# Reading a minibinder's interface with TusB

The starting design is a 69-residue helical minibinder against TusB, a subunit of a bacterial sulfurtransferase complex. All structures and binding effects here are computed predictions and may be mistaken.

Target sequence: MLVLIKSSPDTDEGRRGLKMARDLSADIVFLQDGVYFALSEMIDGFCGTAYATEEDLALRGLRDRVNGVKVVGWEELVDMMADEEKVIGAI

Starting design: MLSRIFKKELAELLQYILNNADSEDPEEFISEIEKIVNEIYEKTSSSASKKEFEFFSKKLFEAAIGFLQ

Computed backbone of the complex, before any changes:
């Protein structure tokens, strides 16, 4: 199960998305402003695998500052979504 | 296998969904996604795994609806 989070850690949407992924024991993909989660301790203790897109990290100058996430490209993300039984867009 | 033939087109569609998920017109947003899906589907009618494309497109629609809420 894969949860997509496109909203930053300082939004209700982003925080609800992370809580949802924890409650469902899902893996997470951080997209757009969601990649800022990779700089925060908010994912400390997360049991699933966390990913962030390279493009979104690079656009924000974060590529060399990430911690605890795997960096993926857009085509790799499509492969991940194709392999998952369920993909959830976090509100 | 979905990935090789349509991966670029599906990646572009995913990026479109993400860039437009805060649309002020949800019906137009969903309609544009359907239009793009149909265009990709038309390209696959001659060579591709349409069943895998249909399953992937359902995941994209579900994700898009989730982002609109």
């Amino acid at each position: 199960m894969l949860v997509l989070i496109k909203s930053s850690p300082d939004t209700d949407e982003g925080r609800r998305g992370l809580k949802m992924a924890r409650d469902l024991s899902a893996d997470i993909v951080f997209l757009q402003d969601g990649v800022y989660f990779a700089l925060s301790e908010m994912i400390d203790g997360f049991c699933g695998t966390a990913y962030a897109t390279e493009e979104d990290l690079a656009l924000r100058g974060l590529r060399d500052r990430v911690n605890g996430v795997k960096v993926v490209g857009w085509e790799e993300l499509v492969d991940m979504m194709a392999d998952e039984e369920k993909v959830i867009g976090a509100i | 296998m979905l990935s090789r033939i349509f991966k670029k087109e599906l990646a572009e569609l995913l990026q479109y969904i993400l860039n437009n998920a805060d649309s002020e017109d949800p019906e137009e947003f969903i309609s544009e996604i359907e239009k793009i899906v149909n265009e990709i589907y038309e390209k696959t009618s001659s060579s591709a795994s349409k069943k895998e494309f249909e399953f992937f497109s359902k995941k994209l629609f579900e994700a898009a609806i989730g982002f609109l809420q």

The binder's first helix lies along the target's helical residues Trp74, Leu77, Val78 and Met81, with binder Lys7 forming a salt bridge to target Asp79. Its third helix runs from target Met81 and Ala82 toward Leu4, Lys6 and the target's C-terminus. The starting design is the first lead, and residues below are the binder's unless marked as the target's.

## Ala11 to His, Gln15 to Ala, Ala21 to Asp

Problem: Ala11 and Gln15, in helix 1, touch target Trp74, and loop residue Ala21 meets target Lys6. Can these changes be regarded as beneficial for predicted binding?

Solution: No, they are detrimental, and the mutant has no reliable pose. Histidine may crowd the tryptophan while alanine withdraws contact, but their effects cannot be separated.

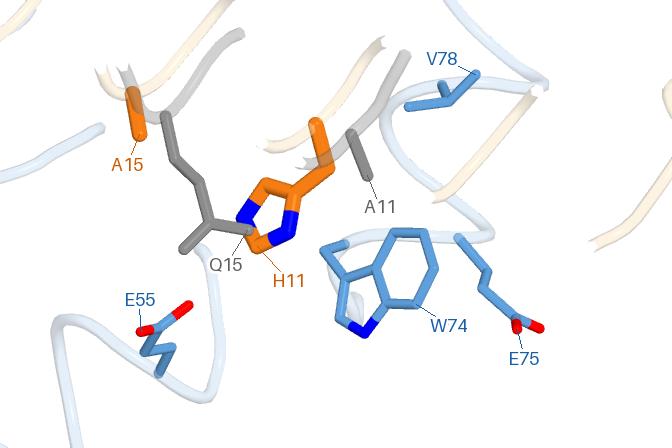
Ala11 to His and Gln15 to Ala near target Glu55, Trp74, Glu75 and Val78, with old side chains gray, new ones orange and target residues blue. In every panel, a dashed line is a polar contact in that particular model; only those that persist from model to model count as bonds in the text.

## Gly66 to Asn

Problem: Gly66, in helix 3, grazes target Gly89 and Ile91. Is predicted binding gained or reduced with asparagine?

Solution: Reduced. Asn66 rests against target Gly89, which leaves the loss unexplained. Added contact need not mean a better fit.

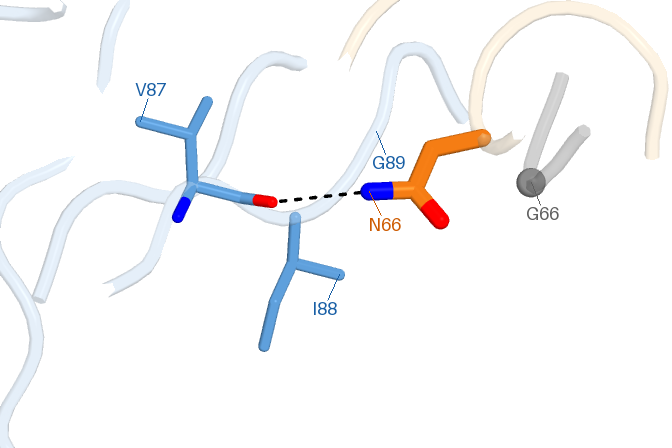
Gly66 to Asn beside target Val87, Ile88 and Gly89.

## Ala11 to Asp, Lys59 to Tyr, Phe67 to His

Problem: Ala11 touches target Trp74. In helix 3, Lys59 hydrogen-bonds to the backbone of target Met81, Ala82 and Glu84, while Phe67 covers target Leu4, Lys6, Gly89 and Ala90. If the current lead acquires these changes, which way would modelled binding move?

Solution: Sharply downward, most likely, with no dependable pose. One possible cause is that tyrosine cannot replace lysine's charged amine among backbone carbonyls.

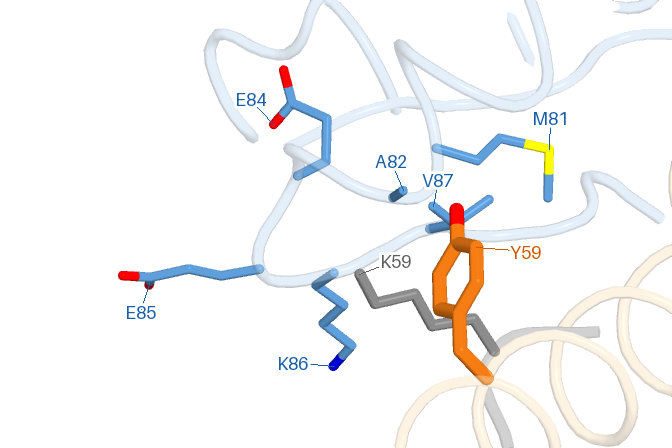
Lys59 to Tyr, laid onto the earlier pose, with target Met81, Ala82 and Glu84 through Val87.

## Ala63 to Val

Problem: Ala63, in helix 3, hardly reaches target Leu4 and Gly89. True or false: the valine mutant is predicted to bind less tightly than the current lead.

Solution: False; it is predicted to bind more tightly. Val63 packs against target Leu4 and Val87, although Phe67 loses target Leu4. The extra methyl groups probably fill a hydrophobic space over these strand residues. The current lead now carries Val63.

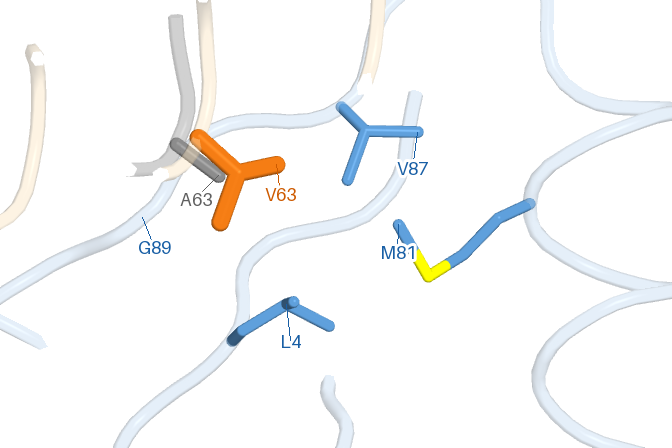
Ala63 to Val among target Leu4, Met81, Val87 and Gly89.

## Ala11 to Ser, Leu14 to Met, Phe67 to Met

Problem: Ala11 meets target Trp74; Leu14, also in helix 1, spans target Trp74, Leu77 and Met81; Phe67 touches target Lys6, Gly89 and Ala90. Should these changes help predicted engagement?

Solution: No, they hinder it. Ser11 adds target Glu75, and Met67 trades target Gly89 for Gln32. Met14 loses target Trp74, while Lys7 packs less against target Val78 and Asp79, suggesting that helix 1 sits less snugly.

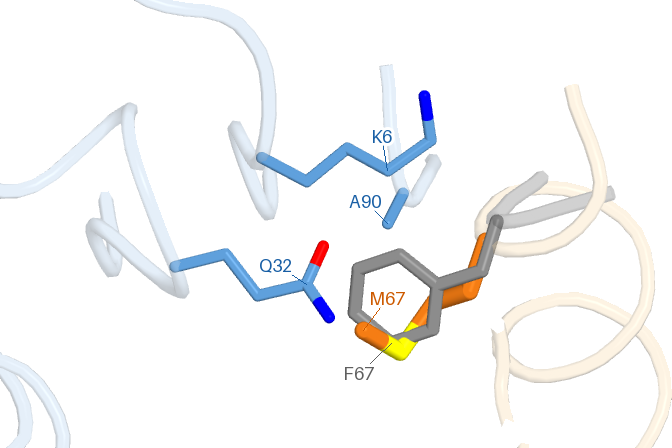
Phe67 to Met near target Lys6, Gln32 and Ala90, with the old binder laid onto the new pose.

## Leu10 to Phe, Gln15 to Met, Gln69 to Leu

Problem: In helix 1, Leu10 contacts target Val78 and Gln15 contacts target Trp74; terminal Gln69 brushes target Ile91. Do these changes raise or lower computed binding?

Solution: They lower it. All three keep the same partners, so the contacts offer no explanation.

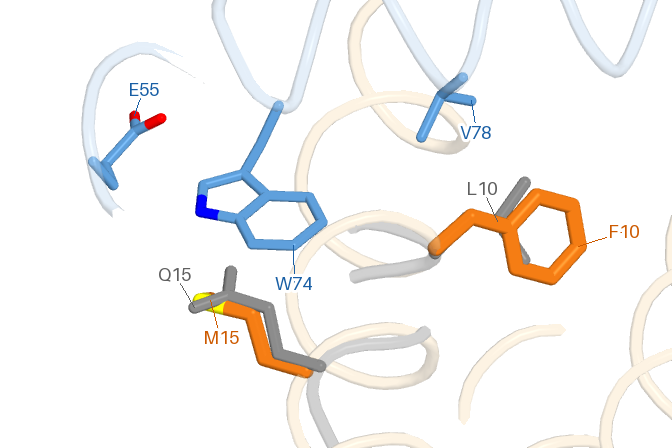
Gln15 to Met and Leu10 to Phe with target Glu55, Trp74 and Val78.

## Ile30 to Leu

Problem: Ile30, in helix 2, makes no lasting target contact. Where would leucine take predicted binding?

Solution: Probably nowhere; it stays flat. Leu30 is a similar side chain and also stays off the interface. The current lead keeps isoleucine.

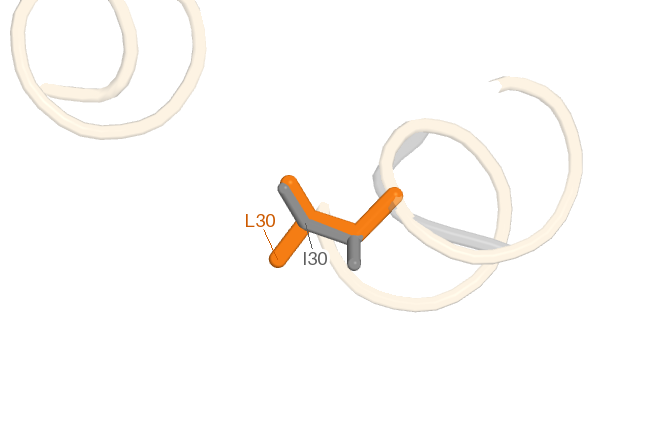
Ile30 to Leu, with no target residue close enough to draw.

## Leu2 to Thr, Lys8 to Arg, Leu14 to Glu

Problem: Loop residue Leu2 touches target Ala82, Lys8 in helix 1 skims target Glu75, and Leu14 lies against target Trp74, Leu77 and Met81. True or false: this mutant is expected to bind less tightly than the current lead.

Solution: True, predicted binding is far weaker, and the pose is uncertain. Glu14 is the likeliest cause, since burying a carboxylate among hydrophobic residues is costly.

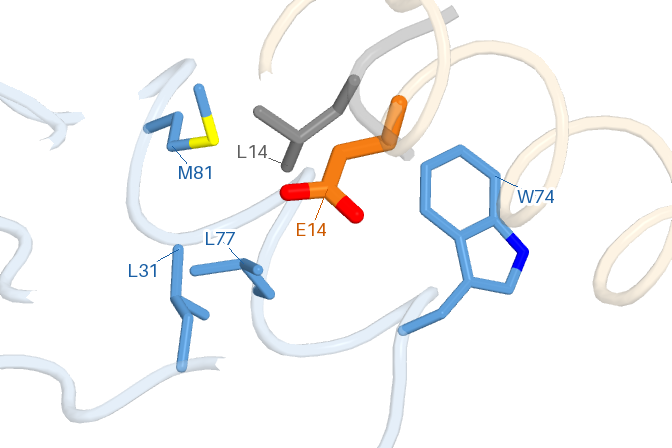
Leu14 to Glu with target Leu31, Trp74, Leu77 and Met81.

## Phe55 to Thr, Phe56 to Met, Leu60 to Phe

Problem: In helix 3, Phe55 has no stable target contact, Phe56 covers target Val78, Met81 and Ala82, and Leu60 just reaches target Met81. Can these changes be considered beneficial in the prediction?

Solution: Yes, greatly. Thr55 stays off the target, Met56 keeps target Met81 and Ala82, and Phe60 settles against target Met81. Leu18 gains target Lys6 and Phe67 regains target Leu4, though Asn19 loses its hydrogen bond to target Gln32. Moving the ring from position 56 to 60 may enclose the target methionine better, but the credit belongs to the set. All three enter the current lead.

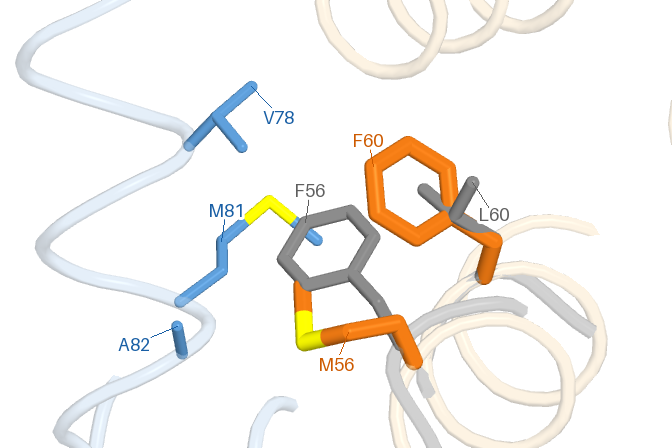
Phe56 to Met and Leu60 to Phe around target Val78, Met81 and Ala82.

## Asn38 to Glu

Problem: Asn38, in helix 2, lacks a regular target partner. Is predicted binding gained or reduced with glutamate?

Solution: Neither; it is essentially unchanged. Gln69 picks up target Ile91, but Glu38 itself stays clear of the target and is not retained.

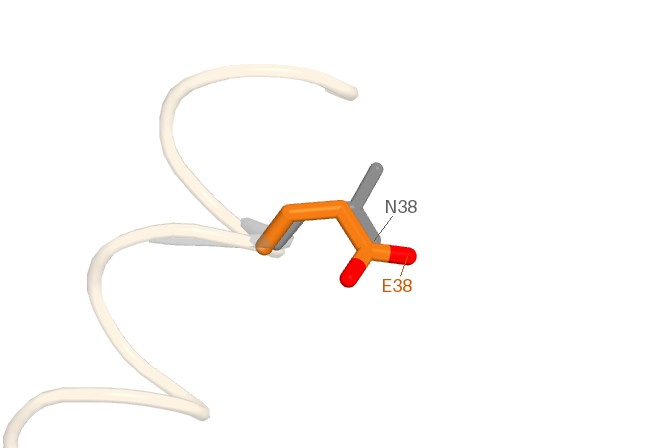
Asn38 to Glu, with no target residue near enough to show.

## Phe67 to Ile

Problem: Phe67 lies against target Leu4, Lys6, Gly89 and Ala90. If the current lead acquires isoleucine here, which way would modelled binding move?

Solution: It most likely stays level. Ile67 keeps only target Lys6 and Ala90. Ala11 gains target Glu75, while Leu18 loses target Lys6 and Val63 loses target Val87. The ring appears dispensable, although the current lead keeps it.

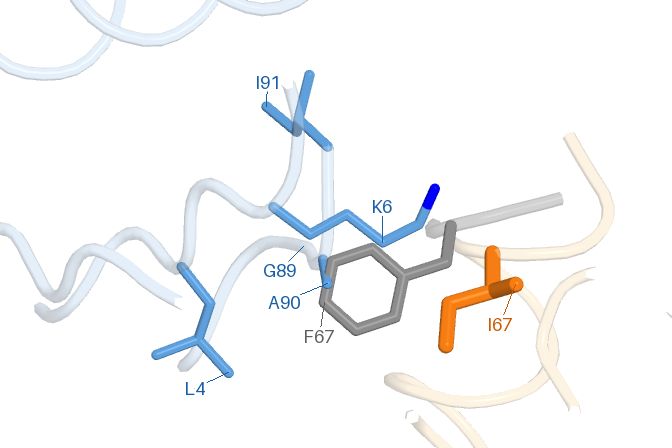
Phe67 to Ile with target Leu4, Lys6, Gly89, Ala90 and Ile91.

## Glu28 to Lys

Problem: Glu28, in helix 2, has no persistent target contact. True or false: the lysine mutant is predicted to bind less tightly than the current lead.

Solution: False; predicted binding is roughly equal. Lys28 also misses the target, so the reversed charge seems unimportant. Glu28 stays.

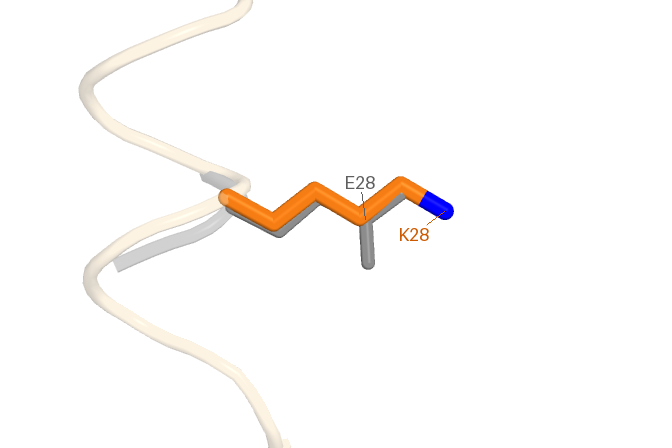
Glu28 to Lys, with no target residue in drawing range.

## Ala11 to Arg, Ala21 to Ser, Gln69 to Met

Problem: Ala11 adjoins target Trp74, Ala21 touches target Lys6, and Gln69 grazes target Ile91. Do these changes benefit computed engagement?

Solution: No, they harm it severely. Arg11 forms a salt bridge with target Glu55, Ser21 hydrogen-bonds to target Lys6, and Asn19 regains its bond to target Gln32. Yet Leu14 loses target Met81. Exposed polar bonds may be poor compensation for disturbed hydrophobic packing.

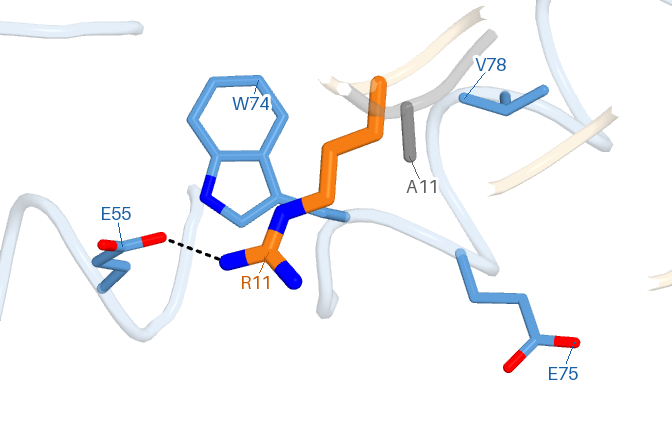
Ala11 to Arg with target Glu55, Trp74, Glu75 and Val78.

## Leu2 to Met, Asn19 to Asp, Gly66 to Gln

Problem: Leu2 meets target Ala82, Asn19 in helix 1 brushes target Gln32, and Gly66 skims target Gly89 and Ile91. Does predicted binding rise or fall with these changes?

Solution: Neither; it holds about steady. Met2 shifts to target Val78, and Asp19 remains marginal. Gln66 touches target Ile88 and Gly89 and hydrogen-bonds to the latter's backbone. These edge contacts may be worth little, or the effects may cancel. None is kept.

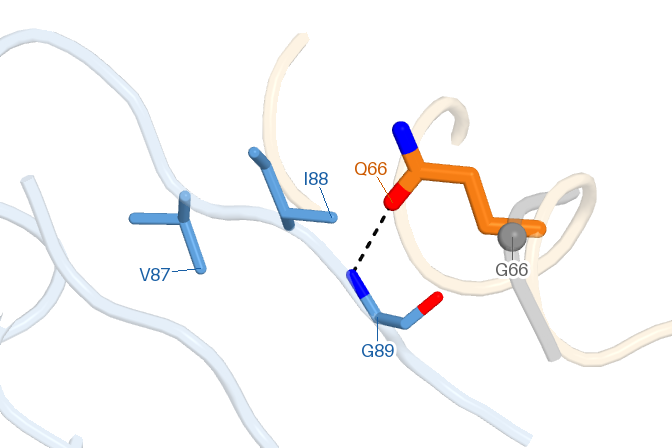
Gly66 to Gln beside target Val87, Ile88 and Gly89.

## Phe60 to His

Problem: Phe60 rests on target Met81. With histidine instead, which direction would predicted binding take?

Solution: Downward, most likely. His60 still touches target Met81, but Leu14 no longer does. The smaller, more polar ring probably supports this hydrophobic cluster less well.

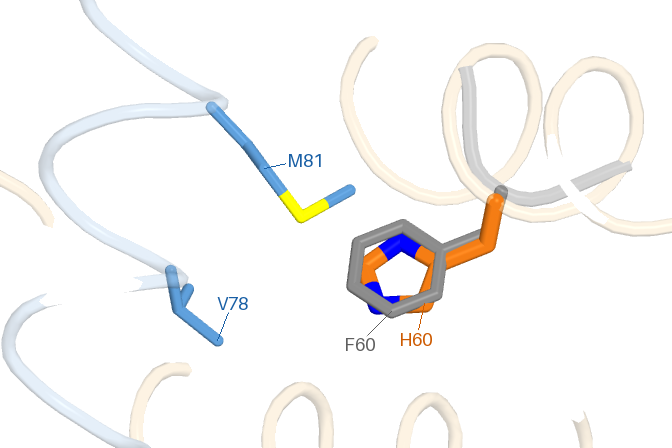
Phe60 to His near target Val78 and Met81.

## Leu10 to Ile, Leu18 to Met, Phe67 to Met

Problem: Leu10 contacts target Val78. Leu18, in helix 1, touches target Lys6, Leu31 and Trp74 and makes a backbone hydrogen bond to target Gln32. Phe67 covers target Leu4, Lys6, Gly89 and Ala90. True or false: this mutant's computed binding is weaker than the current lead's.

Solution: True, much weaker, and no trustworthy pose emerges. All three remain hydrophobic, so shape may matter, perhaps at the leucines, since position 67 tolerates isoleucine.

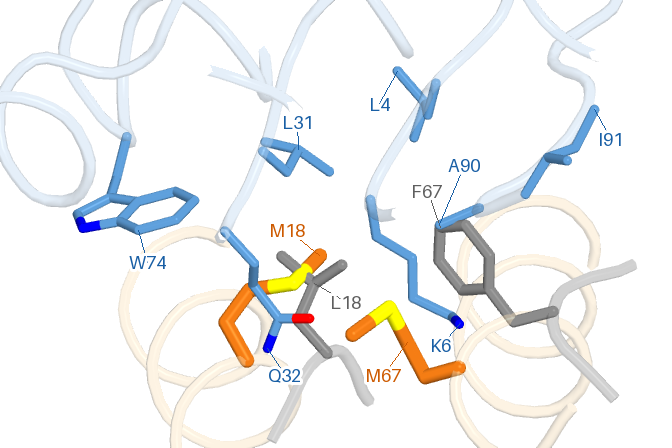
Leu18 to Met and Phe67 to Met with target Leu4, Lys6, Leu31, Gln32, Trp74, Ala90 and Ile91.

## Phe67 to Ala

Problem: Phe67 contacts target Leu4, Lys6, Gly89 and Ala90. Can alanine be regarded as beneficial for predicted engagement?

Solution: Yes, it is beneficial. Ala67 gives up that packing and forms a backbone-to-backbone hydrogen bond with target Ala90. The surrounding shifts match those with isoleucine, which lacks this bond, so the small side chain may help by letting the backbones approach. Ala67 joins the current lead.

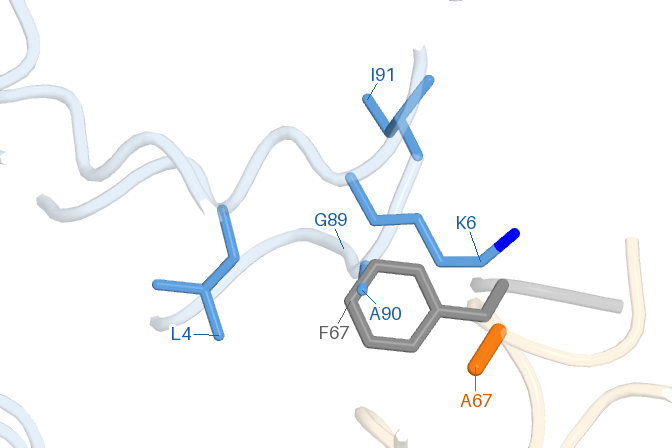
Phe67 to Ala with target Leu4, Lys6, Gly89, Ala90 and Ile91.

## Lys7 to Gly, Leu14 to Asp, Leu18 to Val

Problem: In helix 1, Lys7 touches target Glu75 and Val78 and pairs with target Asp79. Leu14 contacts target Trp74, Leu77 and Met81, and Leu18 meets target Leu31, Gln32 and Trp74. Is modelled binding gained or reduced with these changes?

Solution: Greatly reduced, with no convincing pose. Glycine cannot make the salt bridge, aspartate puts charge into a hydrophobic patch, and valine has less reach. Any of these could contribute.

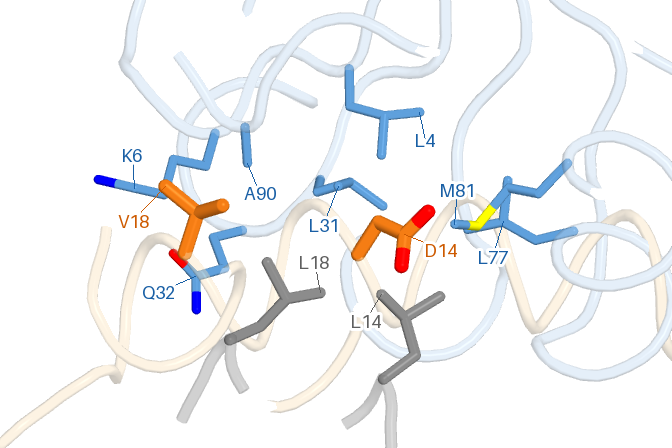
Leu14 to Asp and Leu18 to Val, laid onto the earlier pose, with target Leu4, Lys6, Leu31, Gln32, Leu77, Met81 and Ala90.

## The final design and what TusB asks of a binder

The best design carries Phe55 to Thr, Phe56 to Met, Leu60 to Phe, Ala63 to Val and Phe67 to Ala. Its interface is confidently modelled, and it is predicted to bind far better than the start.

Final design: MLSRIFKKELAELLQYILNNADSEDPEEFISEIEKIVNEIYEKTSSSASKKEFETMSKKFFEVAIGALQ

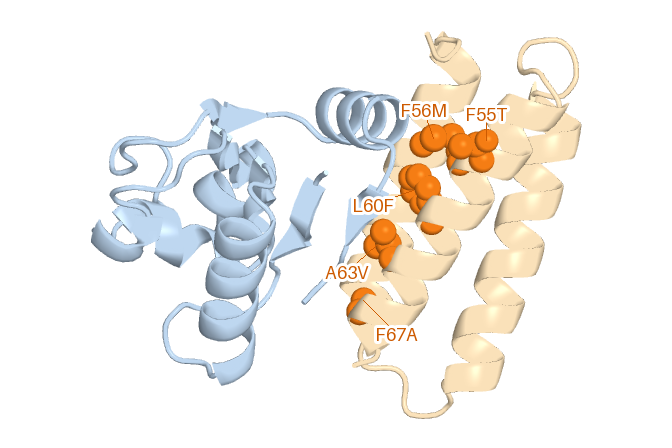
The final complex, with the target pale blue, the binder pale orange and side chains that differ from the start as orange spheres.

On helix 1, the predictions favor leucines at 10, 14 and 18 and a small Ala11 against target Leu31, Trp74, Leu77, Val78 and Met81. Lys7 pairs with target Asp79, and Gln15 flanks target Trp74. These preferences are tentative, because those positions change only in groups.

On helix 3, the predictions favor hydrophobic Met56 and Phe60 around target Met81, with Lys59 bonding to the nearby target backbone. They also favor valine at 63 against target Leu4, and alanine at 67, whose backbone meets target Ala90.

The predictions argue against histidine at 60 and asparagine at 66 and, less directly, against acidic residues at 14 or larger or polar ones at 11. The helix 2 changes make little predicted difference, and extra polar bonds at the rim appear to be no substitute for close hydrophobic packing at the center.